The target was dipeptidyl peptidase 9, with the sequence: MSLKPLPQTGILSRHQKNITWHLPGTVEIEDQVEVLELLSGQCDYLDLTRLAVTGWSYGGYLSLMALAHRPNLFRLAIAGAPVVSWGLYDTGYTERYMDLPSANPEGYRAGSVLSYVNNLPDEENRLLIVQGMIDENVHFSHTNQLIQALIKAGKPYQLQIYPQERHCLRQLDSNEHYETKLISFLLNNL

The starting minibinder had the sequence: PRRSRRFFALNSYDPHGGSTTIIAELKPDYDDDDDDGDDEDDERRYLRRLLRAAKRAAEAAAARRR

The two are predicted to dock like this:
Amino acid sequence: MSLKPLPQTGILSRHQKNITWHLPGTVEIEDQVEVLELLSGQCDYLDLTRLAVTGWSYGGYLSLMALAHRPNLFRLAIAGAPVVSWGLYDTGYTERYMDLPSANPEGYRAGSVLSYVNNLPDEENRLLIVQGMIDENVHFSHTNQLIQALIKAGKPYQLQIYPQERHCLRQLDSNEHYETKLISFLLNNL
Amino acid sequence: PRRSRRFFALNSYDPHGGSTTIIAELKPDYDDDDDDGDDEDDERRYLRRLLRAAKRAAEAAAARRR
Repeated sequence: MSLKPLPQTGILSRHQKNITWHLPGTVEIEDQVEVLELLSGQCDYLDLTRLAVTGWSYGGYLSLMALAHRPNLFRLAIAGAPVVSWGLYDTGYTERYMDLPSANPEGYRAGSVLSYVNNLPDEENRLLIVQGMIDENVHFSHTNQLIQALIKAGKPYQLQIYPQERHCLRQLDSNEHYETKLISFLLNNL
Repeated sequence: PRRSRRFFALNSYDPHGGSTTIIAELKPDYDDDDDDGDDEDDERRYLRRLLRAAKRAAEAAAARRR
């Protein structure tokens, strides 16, 4: 089995048009879903019962939100270095897009993955979390809080840590290991 | 024996350094007349058609959001 060649295309998400929006995390995924639905109406090549979502950093956040909000649409999520709570993230970045927490408390709550952990699947092998241990951007505390909440809610997950990696996987060994883990997770569970 | 499993990726670009990718498995080819569809050139044509359809769908979705 191989992911090569992998046909792909890109879209601009709505969040680029809404730089001052107060509620991230759902419109972006629904935009992608709309594209997939339009594509499936134009051809019958896609098996929409076998969808996975993955991403790093903000894309890791969106992958978690996608699984939490659409657990019957996405079979798998693979979340790399995910932002889990906007209150934990760099205030300069977060305030630029979401305003101060005191001015937008509902946006911070409704935009955080922690608010939706109970919606994540009960079945094994549907969630893989990937995190560099010394990440200086999305600190390990995000993954730590997510895992605490998953355990409290009785939700299964897999975790892949890279002890010597920061926000980006820089070492060749780490990258090869990650690609192998990603492909294996997809082939075994999708 | 069947061909390897094939996947399609739809990327959404985050201007702040990340992307979100939805991966969908492609259906097997069920057309009975397509035994010669195992030809490498036919596979390339199939992939090009899929990519064009995906680009049209992405453009249509963008237009509807405006």

All structures and binding effects described here were computed, and none was measured.

The first step, S12M, changed a serine in the binder's first strand that lay against target Q32. Predicted affinity held steady, so the starting design remained the incumbent, the best design so far and the base for further edits. The binder shifted and methionine also reached target E28, apparently to little advantage.

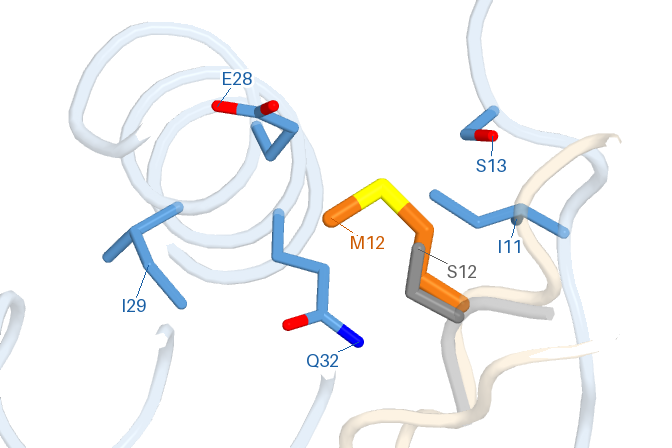
S12M near target E28 and Q32, with the old side chain gray, the new one orange and target residues blue. Dashes in these pictures mark polar contacts in a single prediction; the description keeps to bonds found in a majority of the models.

I23Y enlarged a second-strand residue that touched target L186 and paired with the backbone of A52. Our model estimated that binding was essentially unchanged, and the edit was dropped. Tyrosine kept both contacts and added target T54, but losses at binder F7 and E25 may have offset this.

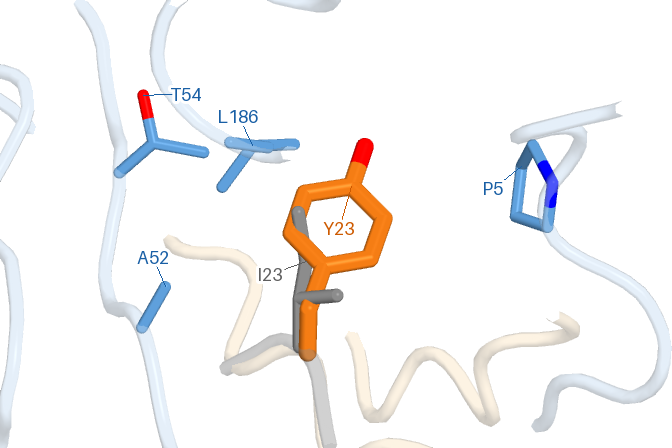
I23Y beside target A52, T54 and L186.

A24V replaced a second-strand alanine that only grazed target L46, R50 and L51. The model suggested higher affinity than before, and this design became the incumbent. Valine settled against target L46 and L51, probably filling hydrophobic space that alanine had left open. The binder also moved, and its A9 lost backbone pairing with target P7 and T9.

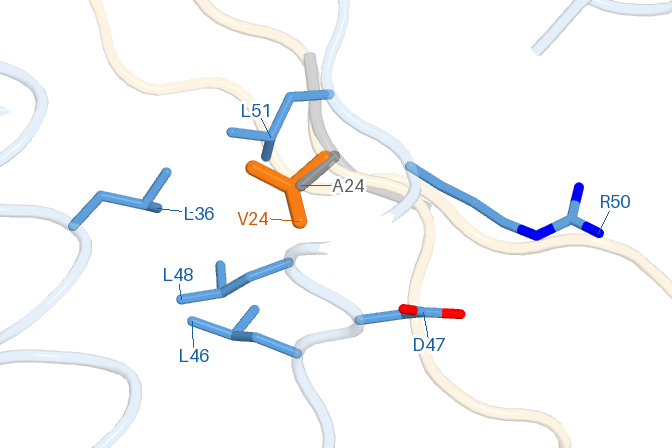
A24V among target L36, L46 and L51.

R6E/V24L changed a loop arginine that skimmed target L3 and the valine lying against target L46 and L51. Predicted affinity fell sharply, and the incumbent stood. The binder could not be placed reliably. Leucine may have been too large for the site, but its effect could not be separated from the charge reversal.

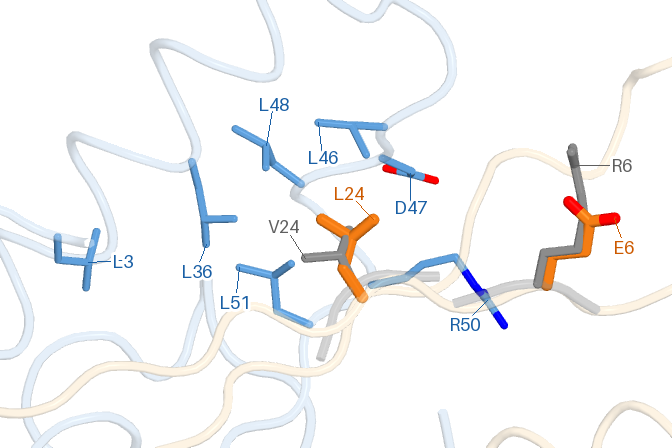
R6E/V24L with target L3, L46 and L51.

D35E lengthened an acidic loop residue that had no lasting contact with the target. By our model's estimate binding stayed about the same, and the edit was not kept. Glutamate likewise found no partner.

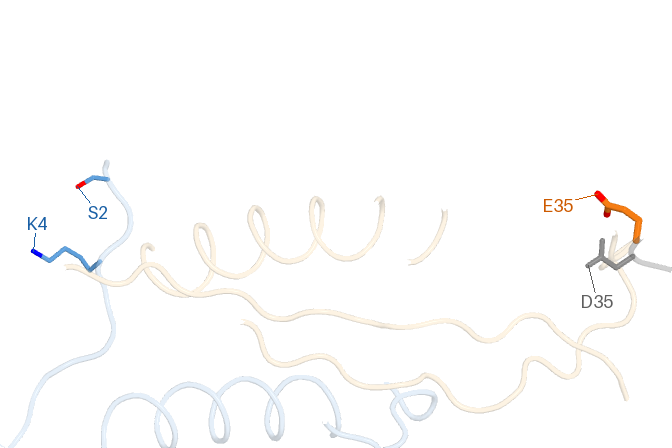
D35E with target S2 and K4.

S4L/F7I altered a loop serine with no regular partner and a first-strand phenylalanine that rested on target L187 and L190. The model put affinity lower than before, and both edits were discarded. No dependable pose emerged, so loss of the aromatic ring was only one possible cause.

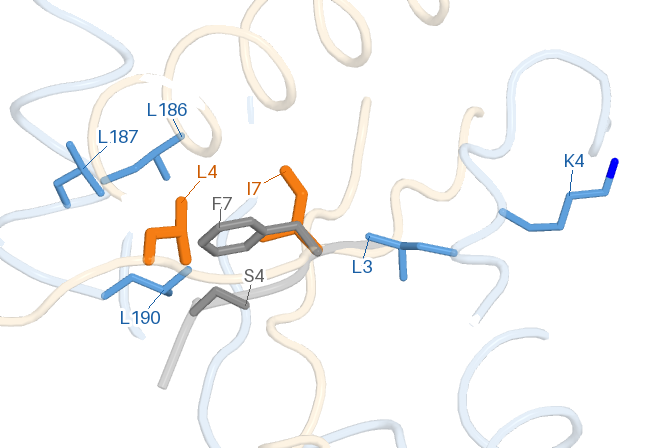
S4L/F7I with target L3, L187 and L190.

A57E placed a charge at a helix position that did not consistently touch the target. Predicted affinity rose, and the edit joined A24V in the incumbent. Glutamate made no stable contact either. Elsewhere, binder H16 gained a hydrogen bond to target Y93 and binder L47 met target L186, while binder K55 left target L169 and Y178. The contacts offered no direct explanation for the gain.

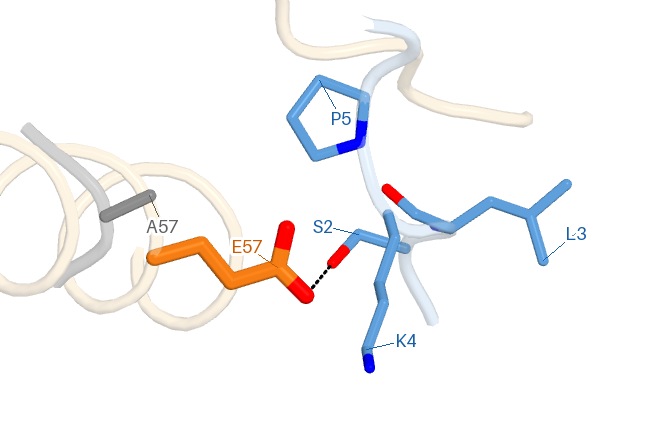
A57E with target S2, L3, K4 and P5, the old binder overlaid on the new pose.

In E25Y/R48E, the original strand glutamate formed a salt bridge with target R50 and backbone bonds with D47 and R50, while the helix arginine bridged to target E179 and touched I183. Our model estimated that the pair greatly diminished binding, and it was rejected. The resulting pose was uncertain. Removing both salt bridges and placing an acid near target E179 could explain the drop, though neither edit was tested alone.

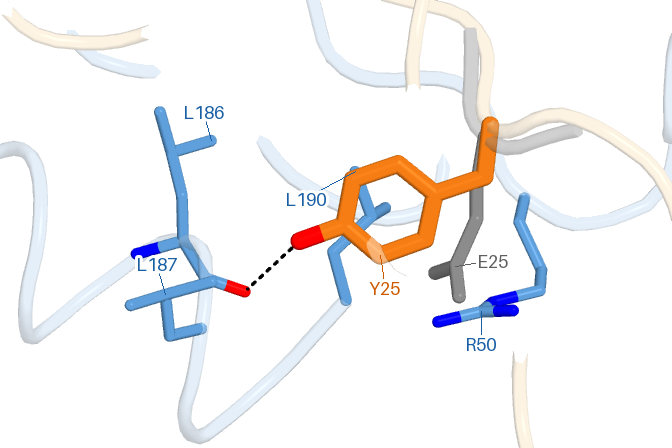
E25Y with target R50, L187 and L190.

L50H replaced a helix leucine that lacked a persistent target contact. The model left affinity about where it was, and leucine was retained. Histidine also stayed unengaged, while the binder moved and traded contacts elsewhere.

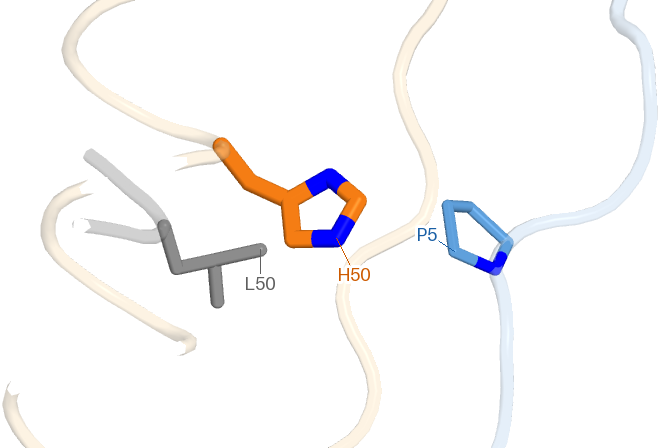
L50H with target P5, the old binder overlaid on the new pose.

E25R reversed the charge of the residue bridging to target R50. Computed affinity held steady, and the incumbent was unchanged. Arginine preserved the strand pairing, lay against target R50 and L190, and hydrogen-bonded to the backbone of L187 and L190. These bonds plausibly compensated for the salt bridge, although binder R5 lost its hold on target L187.

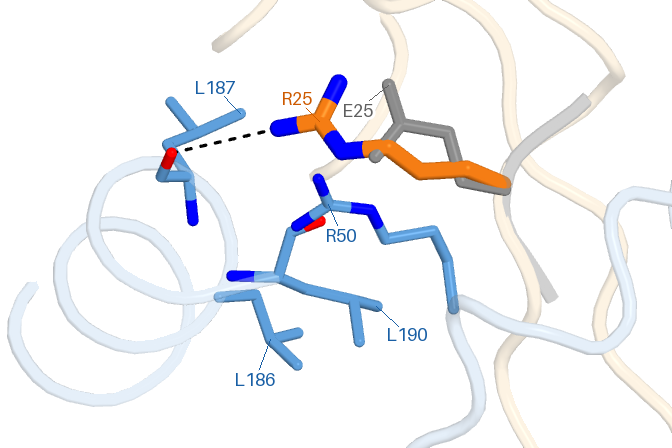
E25R beside target R50, L187 and L190.

R44E changed a helix arginine that touched target I183 and hydrogen-bonded to S184. Our model estimated no real change in binding, and the edit was set aside. Glutamate still met target I183, suggesting that the hydrogen bond was dispensable.

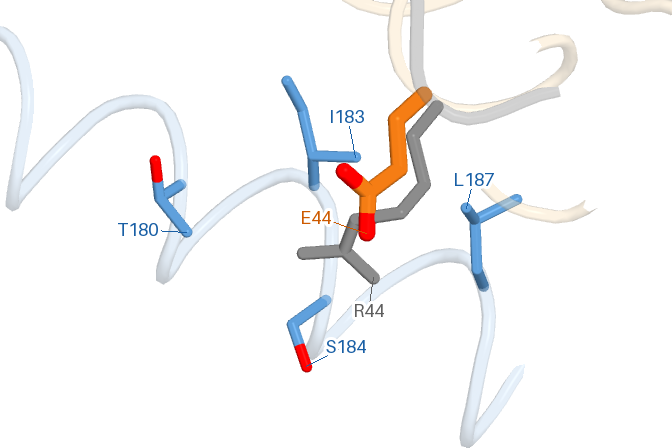
R44E near target I183 and S184.

The next step, R44P, replaced the same arginine beside target I183 and S184. The model suggested lower affinity, so arginine stayed. Proline scarcely reached target I183, the binder shifted, and its L47 left target L186. Since glutamate had been tolerated, the likely cost was lost packing or proline's disturbance of the helix.

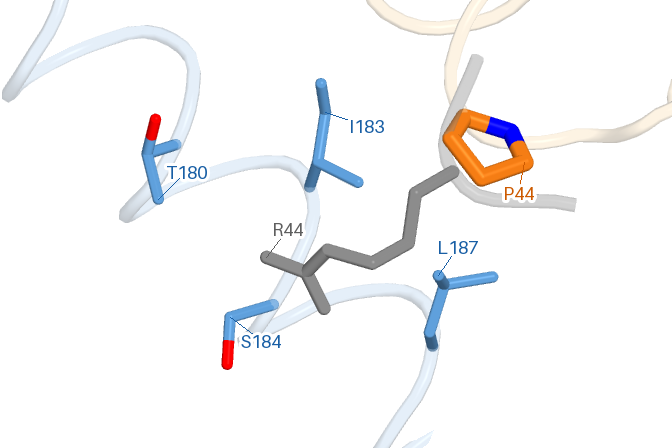
R44P near target I183 and S184.

H16L altered a loop histidine that contacted target Y58 and Y97 and hydrogen-bonded to Y93. Predicted affinity stayed level, and the edit was not adopted. Leucine touched all three tyrosines and target W21, perhaps exchanging the hydrogen bond for hydrophobic contact of similar value.

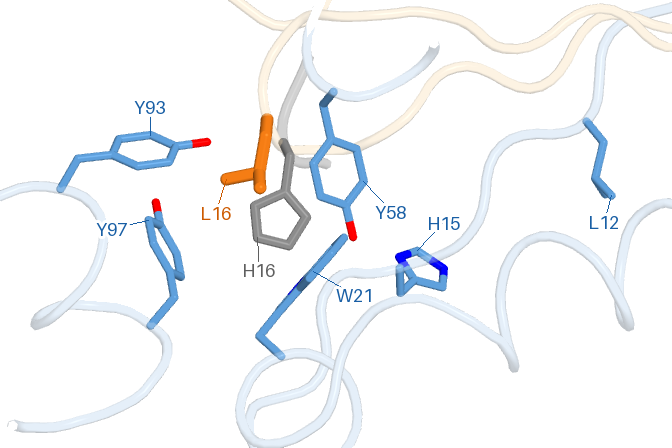
H16L among target W21, Y58, Y93 and Y97.

F7I/H16M changed that histidine together with the phenylalanine on target L187 and L190. Our model estimated a large loss of binding, and the incumbent stood. Methionine stayed against target Y58, Y93 and Y97, whereas isoleucine made no sustained contact. F7I had now appeared in two unfavorable pairs and was the likelier cause, although it was never isolated.

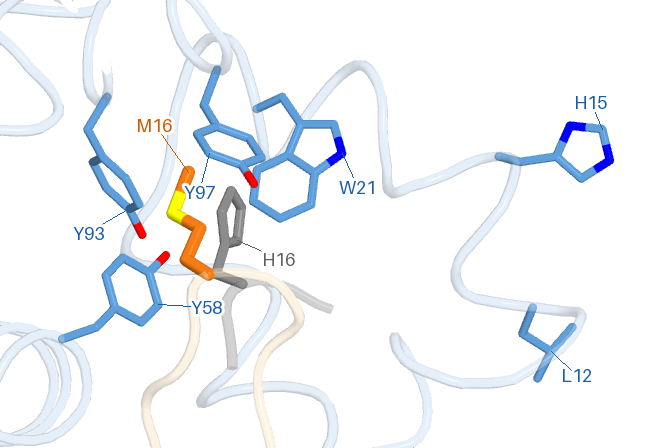
H16M among target Y58, Y93 and Y97.

Y13V/G18D replaced a first-strand tyrosine with no consistent partner in the incumbent and a second-strand glycine that brushed target Y58. The model suggested higher affinity, and both edits were carried forward. Valine contacted target I11 and paired with the backbone of L12, while aspartate lay against target Y58. Binder F8 gained target L6, P7 and G10, although binder H16 and T20 lost hydrogen bonds. Valine's preference for strands may have helped seat this segment, but the gain could not be assigned to either edit.

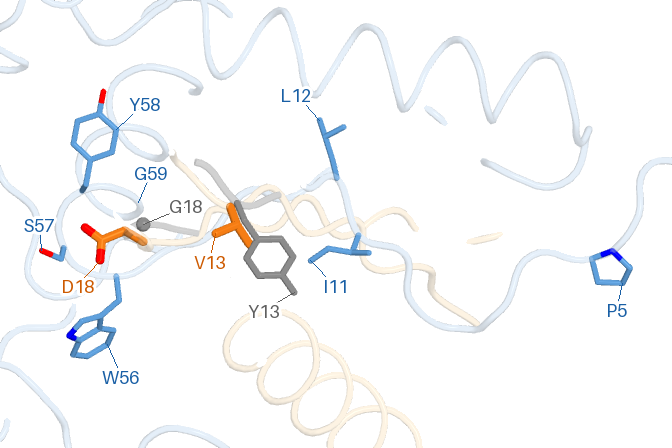
Y13V/G18D with target I11, L12 and Y58.

R65L changed an arginine at the end of the helix that hydrogen-bonded to the backbone of target R14. Modelled affinity held steady, and the edit was dropped. Leucine rested against target S13 instead, apparently an even exchange.

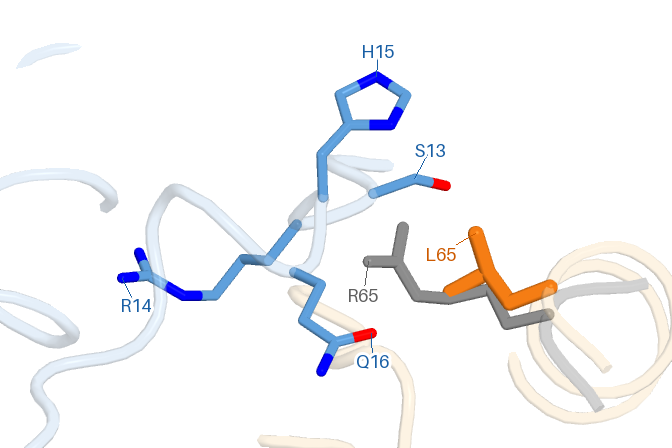
R65L near target S13 and R14.

E25A shortened the glutamate that formed the salt bridge with target R50. Our model estimated diminished binding, and glutamate was kept. Alanine retained the backbone pairing and some contact with target R50, but the bridge was gone, as was the bond from binder R5 to target L190. Given the earlier tolerance of arginine, this position probably benefited from a long side chain making polar bonds, whatever its charge.

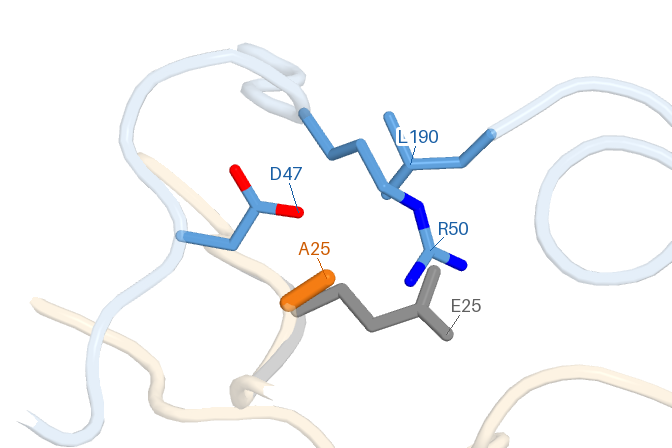
E25A beside target D47, R50 and L190.

E43D shortened a helix glutamate that touched target L187. The model suggested that affinity remained where it was, and the incumbent was retained. Aspartate kept both the charge and the contact, which probably explained the tolerance.

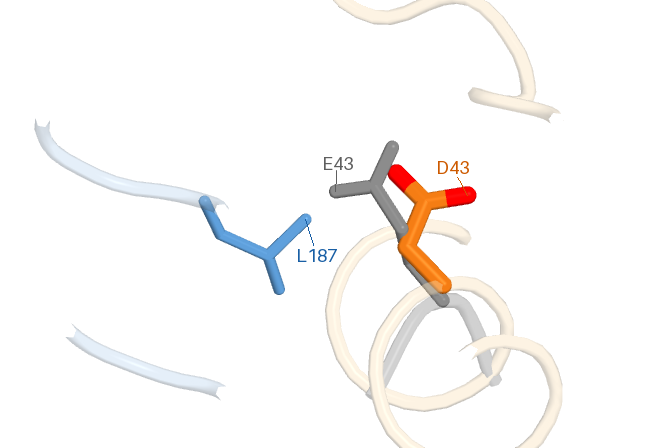
E43D beside target L187.

The best design overall carried Y13V/G18D/A24V/A57E, had a confidently modelled interface and was predicted to bind far better than the start. Its sequence was: PRRSRRFFALNSVDPHGDSTTIIVELKPDYDDDDDDGDDEDDERRYLRRLLRAAKREAEAAAARRR

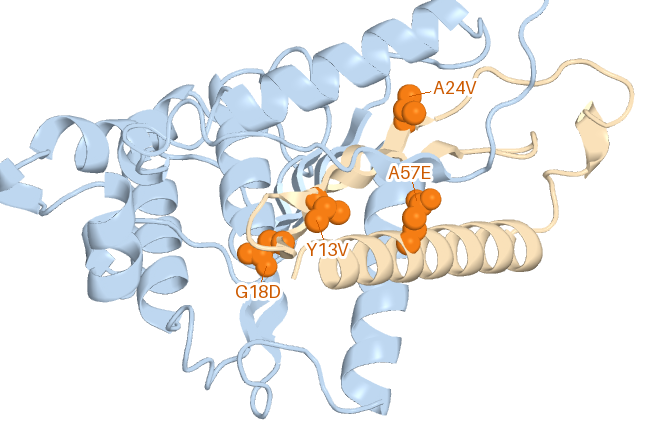
The final complex, with the target pale blue, the binder pale orange and side chains that differ from the start as orange spheres.

Overall, the predictions favored a binder whose strands paired with the target backbone: binder A9, N11 and V13 along target Q8, G10 and L12, and binder T21, I23 and E25 along target T54, A52, R50 and D47. Hydrophobic side chains supported this pairing, notably binder F7 on target L187 and L190, binder F8, L10, I22 and I23, and a compact valine at 24 against target L46 and L51. Binder V13 and D18 were favored as a pair. The helix laid its L47 and L51 on the hydrophobic surface around target L186, and its R48 and R52 bridged to target E179. Binder E57, unengaged when introduced, hydrogen-bonded to target T9 in the final complex.

Binder position 25 was best served by a long charged residue, while 12, 16, 23, 35, 43, 50 and 65 accepted the single edits tried without predicted gain. The predictions disfavored alanine at 25, proline at 44 and, on evidence from paired edits only, isoleucine in place of F7, R6E/V24L and E25Y/R48E.